# Nanobody variants against an Xcc1710-like domain

The target was an Xcc1710-like domain-containing protein from Pseudomonadota.

Target sequence: MKLQPDKFDVQTISGYGPGWIGLDGEKITTSLVVGSRGQRFDWECARYSELSAAHFARLVDSGPELVLFGSGDRLRFPQPAWLQALVERRIGIETMDTAAACRTYNILAGEGRHVVAALLLESP

Starting nanobody, numbered sequentially along its chain: QLQLVESGGGLVQAGGSLRLSCTASGSTNNMGWFRQGPGKEREFVAYIIVVIGTTYYADSVKGRFTISRDNAKNTLYLQMNSLKSEDTAVYYCAARDLRNLRLFVWGKGTRVTVSS

In silico complex, binder last:
């Protein structure tokens, strides 16, 4: 499914589908971190089982008010042990499937909120 | 402080239906239902993402349970159809508080007993 780009001066997700996320005219096929203040980097995980506290700790550096965790093709809540950095910084987290996280990110970023989406794309 | 009050539990025959309600005393974000059966750990049942309306279900309840929310009434529902004895549990409403999105706020629970 392709999302209509917002006209605001923020980074938005242009589309998504099985195994991919569209950003700035690019089709990205690996797990991605994207933020409303211009953050963008490879999340460096291919499976939910590979996630760790270190993966989530990378999400806090820019100080977002909220992290959106797109947990892949279905809802999977993060393990509490993964969230220590977010707890220490009092940063909120919401969990949903990755497609839902893409849609939620665009809405919240378009409202001017400082959000970071950590989007899992699983591969065999 | 956000408070959640469940209602609608009771005794029902297997194959029957119940609708649970959960009324929130203040603004909420995403909400869901969890349950705890006798001698078991609390487990996920259903969840709704308020901003986009997406719903999720545990495999054990898919096709039988429907979660929905009435934003005007600040009320979350769980329609439970084709009830089975394994659905016997205390059902808890959970919500993300807009002020503390790391933790669920929990209701006191409503008891559902499914007799054979």
């Amino acid at each position: 499914m392709k999302l209509q780009p917002d006209k605001f001066d923020v980074q938005t997700i242009s589309g998504y589908g099985p195994g991919w996320i569209g950003l700035d005219g690019e089709k990205i096929t690996t797990s991605l971190v994207v933020g409303s203040r211009g953050q963008r980097f490879d999340w460096e995980c291919a499976r939910y089982s590979e996630l760790s506290a270190a993966h989530f700790a990378r999400l806090v550096d820019s100080g977002p008010e909220l992290v959106l965790f797109g947990s892949g093709d279905r809802l999977r809540f993060p393990q509490p042990a993964w969230l220590q950095a977010l707890v220490e910084r009092r940063i909120g987290i919401e969990t949903m499937d990755t497609a839902a996280a893409c849609r939620t990110y665009n809405i919240l970023a378009g409202e001017g909120r400082h959000v970071v989406a950590a989007l899992l794309l699983e591969s065999p | 402080q956000l408070q959640l009050v469940e209602s609608g539990g009771g005794l029902v025959q297997a194959g029957g239906s119940l609708r649970l309600s959960c009324t929130a005393s203040g603004s909420t974000n995403n909400m869901g239902w969890f349950r705890q059966g006798p001698g078991k750990e609390r487990e996920f049942v259903a969840y709704i993402i308020v901003v986009i309306g997406t719903t999720y279900y545990a495999d054990s309840v898919k096709g039988r349970f429907t979660i929905s929310r009435d934003n005007a009434k600040n009320t979350l529902y769980l329609q439970m159809n084709s009830l089975k004895s394994e659905d016997t549990a205390v059902y808890y409403c959970a919500a993300r508080d807009l002020r503390n999105l790391r933790l669920f706020v929990w209701g006191k629970g409503t008891r559902v007993t499914v007799s054979s």

Every structure and every verdict on binding here came from prediction, not measurement.

## 1. R96W and L101I

With R96W and L101I in the starting nanobody, the modelled interface deteriorated. Binder R96 had formed a salt bridge with target E94, whereas the tryptophan lay against target I93. The new isoleucine reached target V87. These hydrophobic gains may not have repaid the lost charge pair.

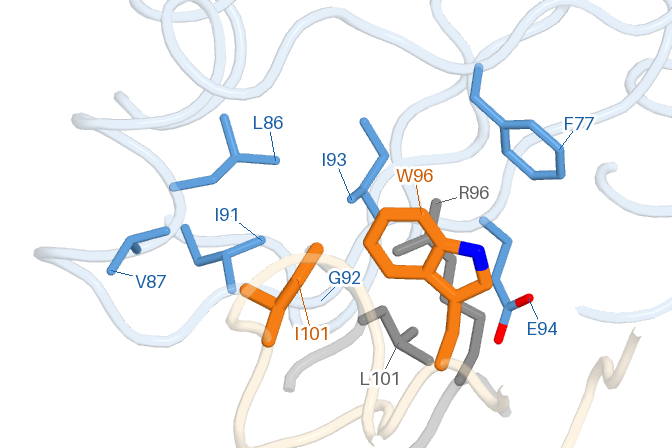
R96W and L101I near target V87, I93 and E94, with the old binder laid onto the new pose, old side chains gray, new ones orange and target residues blue. In every panel, a dashed line is a polar contact in that particular model; the description keeps to bonds found in a majority of the models.

## 2. N30H and I52L

Pairing N30H with I52L made the modelled interface deteriorate sharply. In the parent, N30 hydrogen-bonded to target E94, and I52 rested on the target helix at A100 and R103. The candidate could not be placed reliably, so its contacts offered no explanation.

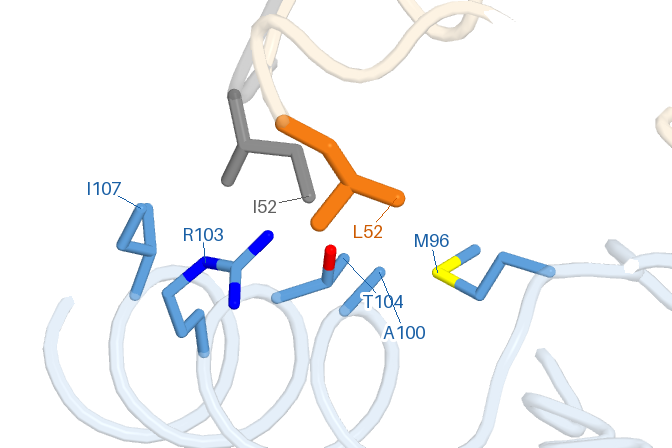
I52L near target A100 and R103, with the variant laid onto the parent's pose.

## 3. N30A and V51I

N30A and V51I left the modelled interface about the same. Alanine gave up the hydrogen bond to target E94, while isoleucine kept valine's contact with target I107. Binder L103 picked up target P80 and L83, and binder I52 lost target R103, so gains and losses may have balanced.

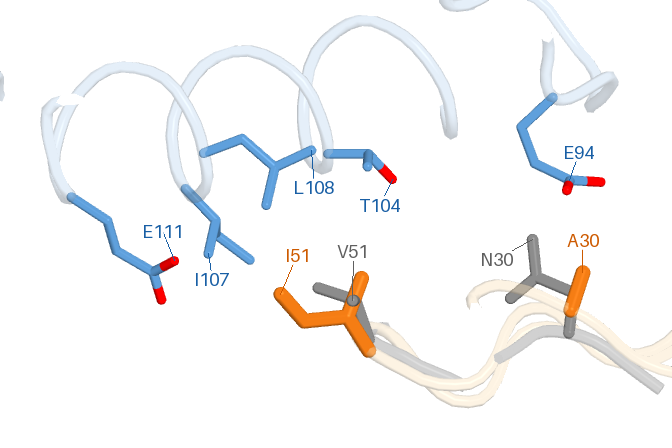
N30A and V51I beside target E94 and I107.

## 4. N30S and I49L

The candidate carrying N30S and I49L also showed little change in the modelled interface. Both mutations preserved the local chemistry: serine still hydrogen-bonded to target E94, and leucine still covered target M96. Binder V51 gained target T104 and L108, while binder I52 and T54 let go of target R103.

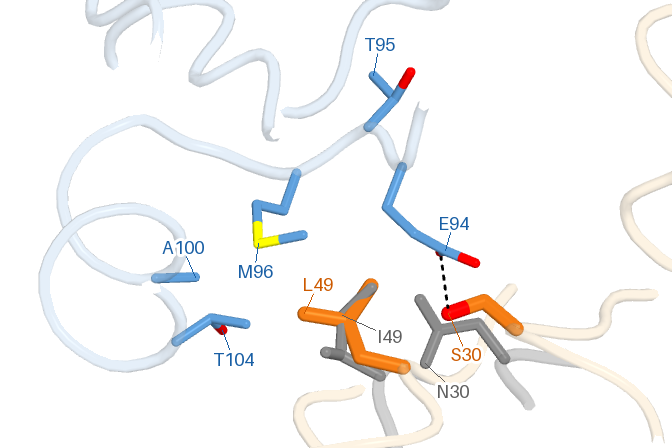
N30S and I49L beside target E94 and M96.

## 5. R96Q and R102L

With R96Q and R102L, the modelled interface improved, and this candidate replaced the start as the parent. Glutamine traded the salt bridge to target E94 for a hydrogen bond to the backbone of target I93. Binder R102 had held no steady contact, but leucine settled among target L86, V87, I91 and I93. Covering that hydrophobic patch plausibly helped, although neither mutation was tested alone.

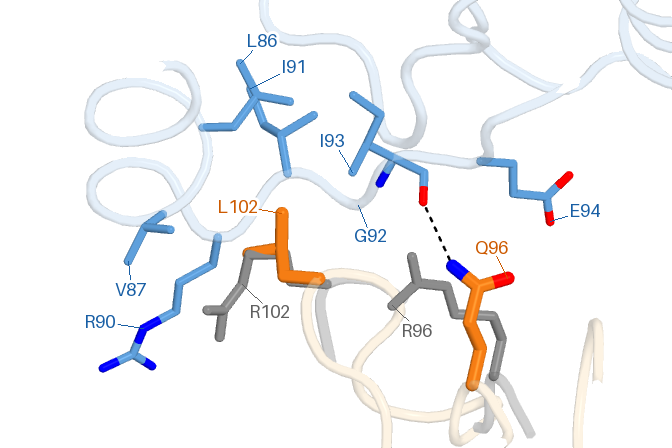
R96Q and R102L near target L86, V87, I91, I93 and E94.

## 6. I52T

On its own, I52T caused a large deterioration in the modelled interface. Isoleucine had nestled against target A100 and R103, while threonine only grazed target T104 and I107. The smaller, more polar side chain probably could not cover the same stretch of helix.

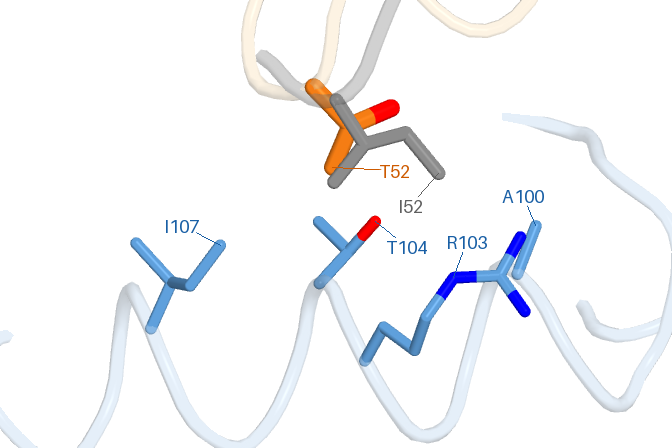
I52T beside target A100, R103, T104 and I107.

## 7. I49F and L102K

After I49F and L102K, the modelled interface deteriorated badly. Phenylalanine still met target M96, but lysine left leucine's hydrophobic patch and merely brushed target P80. The binder shifted, separating its V51 from target I107 and its T54 from target R103. The ring's bulk, the added charge or both could have been responsible.

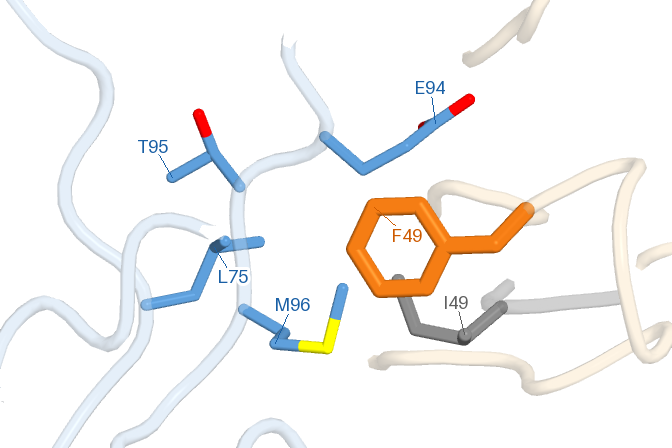
I49F near target L75 and M96.

## 8. N29L and L102R

N29L and L102R together improved the modelled interface, and both were carried forward. In a shifted pose, binder position 29 exchanged a hydrogen bond to target E94 for hydrophobic contact with target L108. The restored arginine lay against target E65 and hydrogen-bonded to the backbone of target R90. Leucine at 102 was therefore dispensable here, perhaps because arginine found polar partners that the lysine in candidate 7 had not.

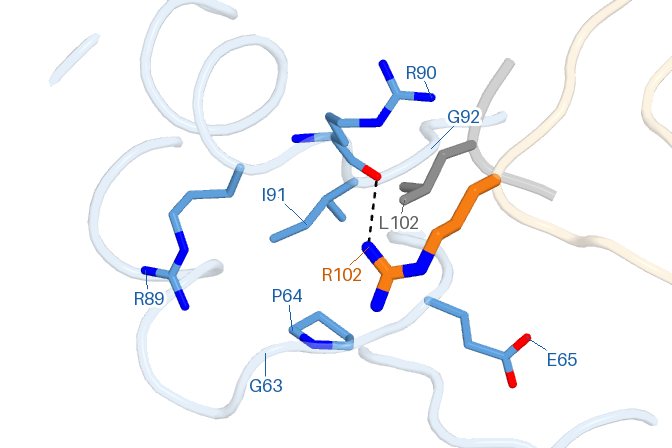
L102R near target E65 and R90, with the old binder laid onto the new pose.

## 9. V51L and L101F

The next candidate combined V51L with L101F, and its modelled interface deteriorated. Leucine kept the contact with target I107, phenylalanine kept those with target E65, L66 and R113, and both added target L108. Meanwhile binder L29 lost its own contact there. The larger side chains may have crowded it out, though the contacts did not settle the cause.

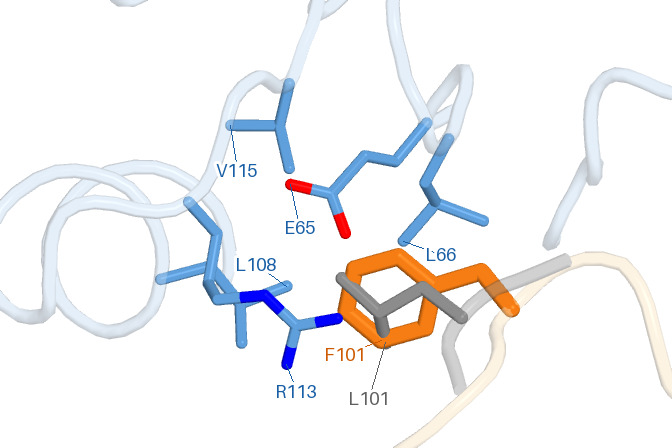
L101F among target E65, L66, L108 and R113.

## 10. N30G

N30G alone improved the modelled interface, giving a new parent. Asparagine had touched and hydrogen-bonded to target E94; glycine bonded to it through the backbone instead. As the pose moved, binder L29 gained target L66 and E94, and binder Y47 regained target L75. Glycine's flexibility may have let the loop seat more comfortably against the target strand.

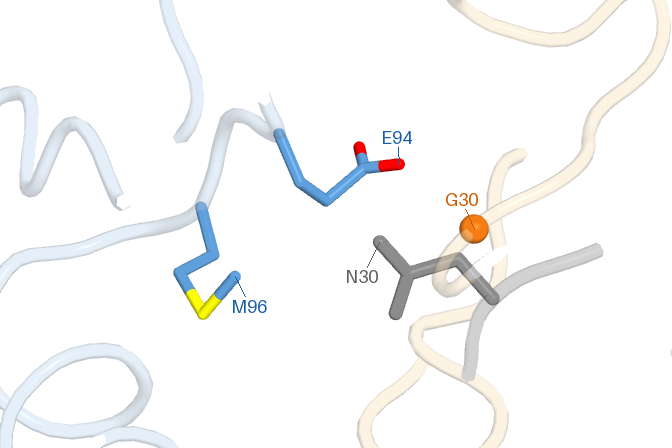
N30G beside target E94 and M96.

## 11. L101F

Tried by itself on this parent, L101F made no appreciable difference to the modelled interface. Leucine had touched target Q84, and phenylalanine touched target V87 instead. One modest helix contact apparently substituted for another.

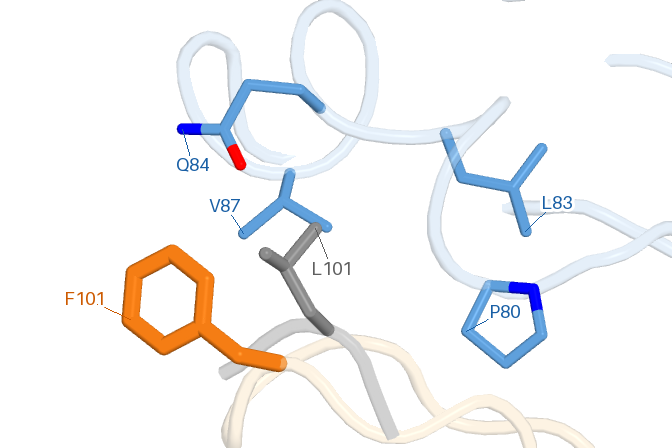
L101F near target Q84 and V87.

## 12. G30R

With G30R, the modelled interface held roughly steady, and the parent kept its glycine. Arginine replaced the backbone hydrogen bond with a salt bridge to target E94. However, the binder moved, and its L29 lost target L66 and E94 while its Y47 lost a hydrogen bond to that glutamate. A long side chain evidently fitted, but its gains seemed to be offset nearby.

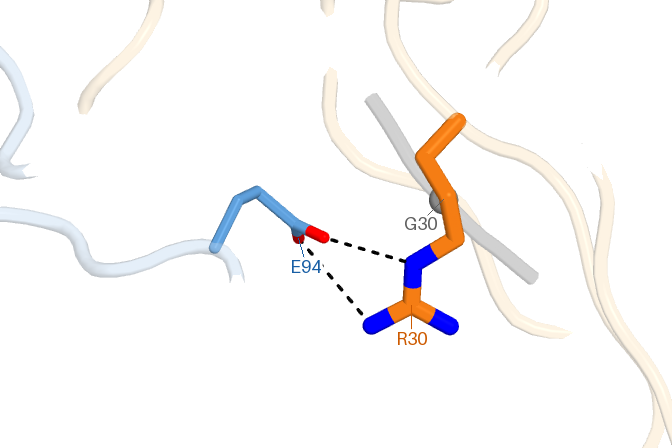
G30R beside target E94.

## 13. G30H and Y47I

Introducing G30H and Y47I led the modelled interface to deteriorate. Histidine still hydrogen-bonded to target E94. The tyrosine had spanned target L75, F77 and E94, whereas isoleucine reached only F77. In the shifted pose, binder positions 47 and 96 both lost their hydrogen bonds to target E94, a possible cost that could not be assigned to either mutation alone.

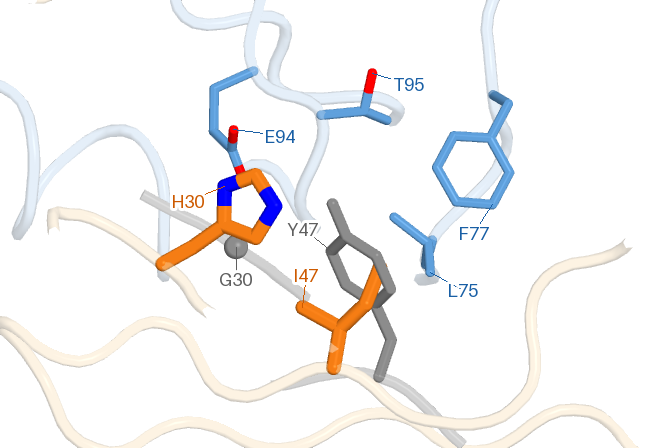
G30H and Y47I near target L75, F77 and E94.

## 14. Y47I and Q96K

When Y47I came with Q96K, the modelled interface was essentially unchanged. Isoleucine again touched only target F77, and lysine lay along target E94 without glutamine's hydrogen bonds. The pose shifted, letting the backbone of binder L98 and R99 bond to target R113. Candidate 13 had gained those bonds too, so they did not explain why this pair was tolerated. Neither mutation was kept.

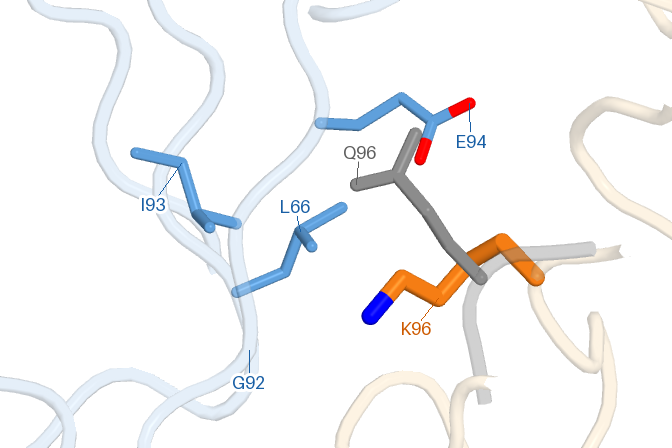
Q96K near target I93 and E94, with the old binder laid onto the new pose.

## 15. Q96N and L98V

Q96N and L98V each shortened a side chain, and the modelled interface deteriorated. Glutamine had touched target F77 and hydrogen-bonded to target E94 and T95; asparagine stayed against E94 but bonded to the backbone of target I93. Valine retained leucine's contacts with target L83 and I93 but lost L86 and V87. Reduced reach at either position was a plausible cause.

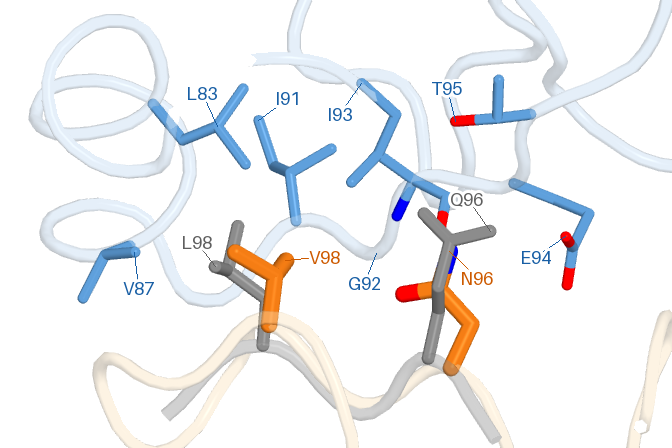
Q96N and L98V near target L83, V87, I93, E94 and T95.

## 16. T28V and Y56V

A steep deterioration in the modelled interface followed T28V and Y56V. Binder position 28 made no lasting contact before or after. Binder Y56, however, had lain across target L75, M96 and D97, hydrogen-bonding to both the side chain and backbone of D97. Valine kept only L75, and the pose shifted. Losing the tyrosine was the likelier cause, although it was not tested separately.

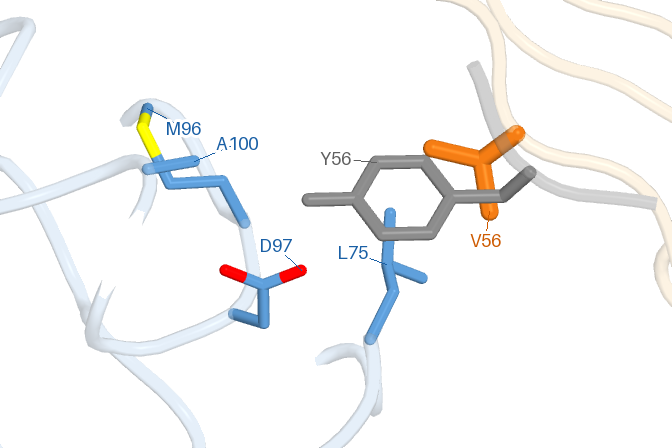
Y56V beside target L75, M96 and D97.

## 17. I52Y

With I52Y alone, the modelled interface deteriorated severely. Tyrosine kept isoleucine's contact with target R103 and reached target I107, but lost target A100. Threonine had lost A100 too, suggesting that this site favored isoleucine's particular size and shape.

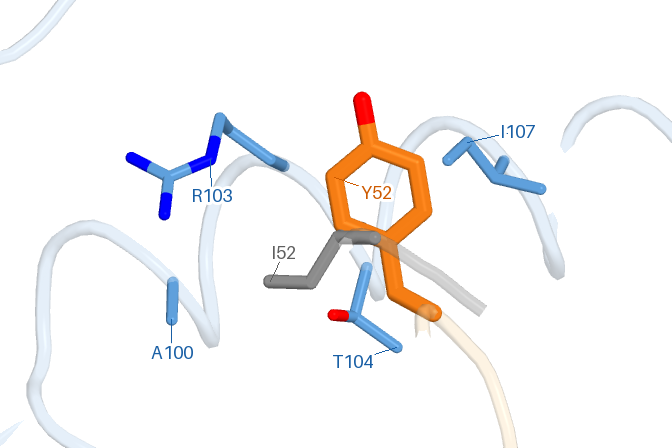
I52Y beside target A100, R103 and I107.

## What this target wants from a binder

Candidate 10 was the best overall, with a modelled interface greatly improved over the start. It carried N29L, N30G and R96Q, with position 102 back at its original arginine.

Final sequence: QLQLVESGGGLVQAGGSLRLSCTASGSTLGMGWFRQGPGKEREFVAYIIVVIGTTYYADSVKGRFTISRDNAKNTLYLQMNSLKSEDTAVYYCAAQDLRNLRLFVWGKGTRVTVSS

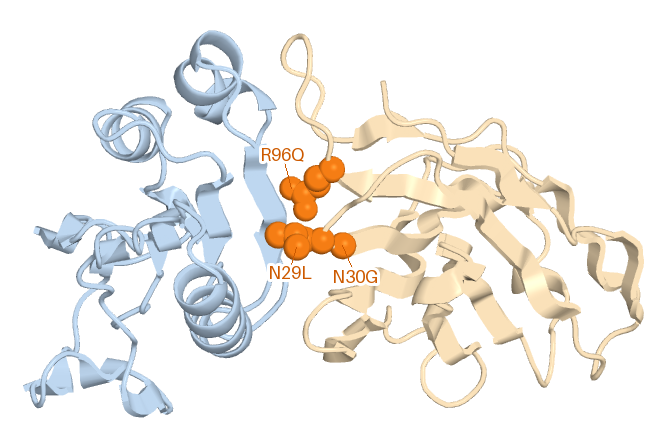
The whole final complex, with the target pale blue, the binder pale orange and the side chains that differ from the start as orange spheres.

The predictions favored polar partners for target E94, surrounded by hydrophobic contact. Binder Y47, Q96 and the backbone of G30 supplied the hydrogen bonds, though arginine at 30 served about as well, as did I47 paired with K96. Around them, binder L29 met target L66, binder F44 and F104 met target F77, binder I49 covered target M96, and binder L98 filled the target patch of L83, L86, V87 and I93.

The clearest predicted preference was for isoleucine at binder position 52, against target A100 and R103. Tyrosine at 56, with a ring for packing and hydrogen bonds to target D97, probably came next. The predictions argued against replacing either. Less directly, since the evidence came from paired mutations, they also discouraged an aromatic ring at binder position 49 or 96, histidine at 30, and shortening 96 and 98 together.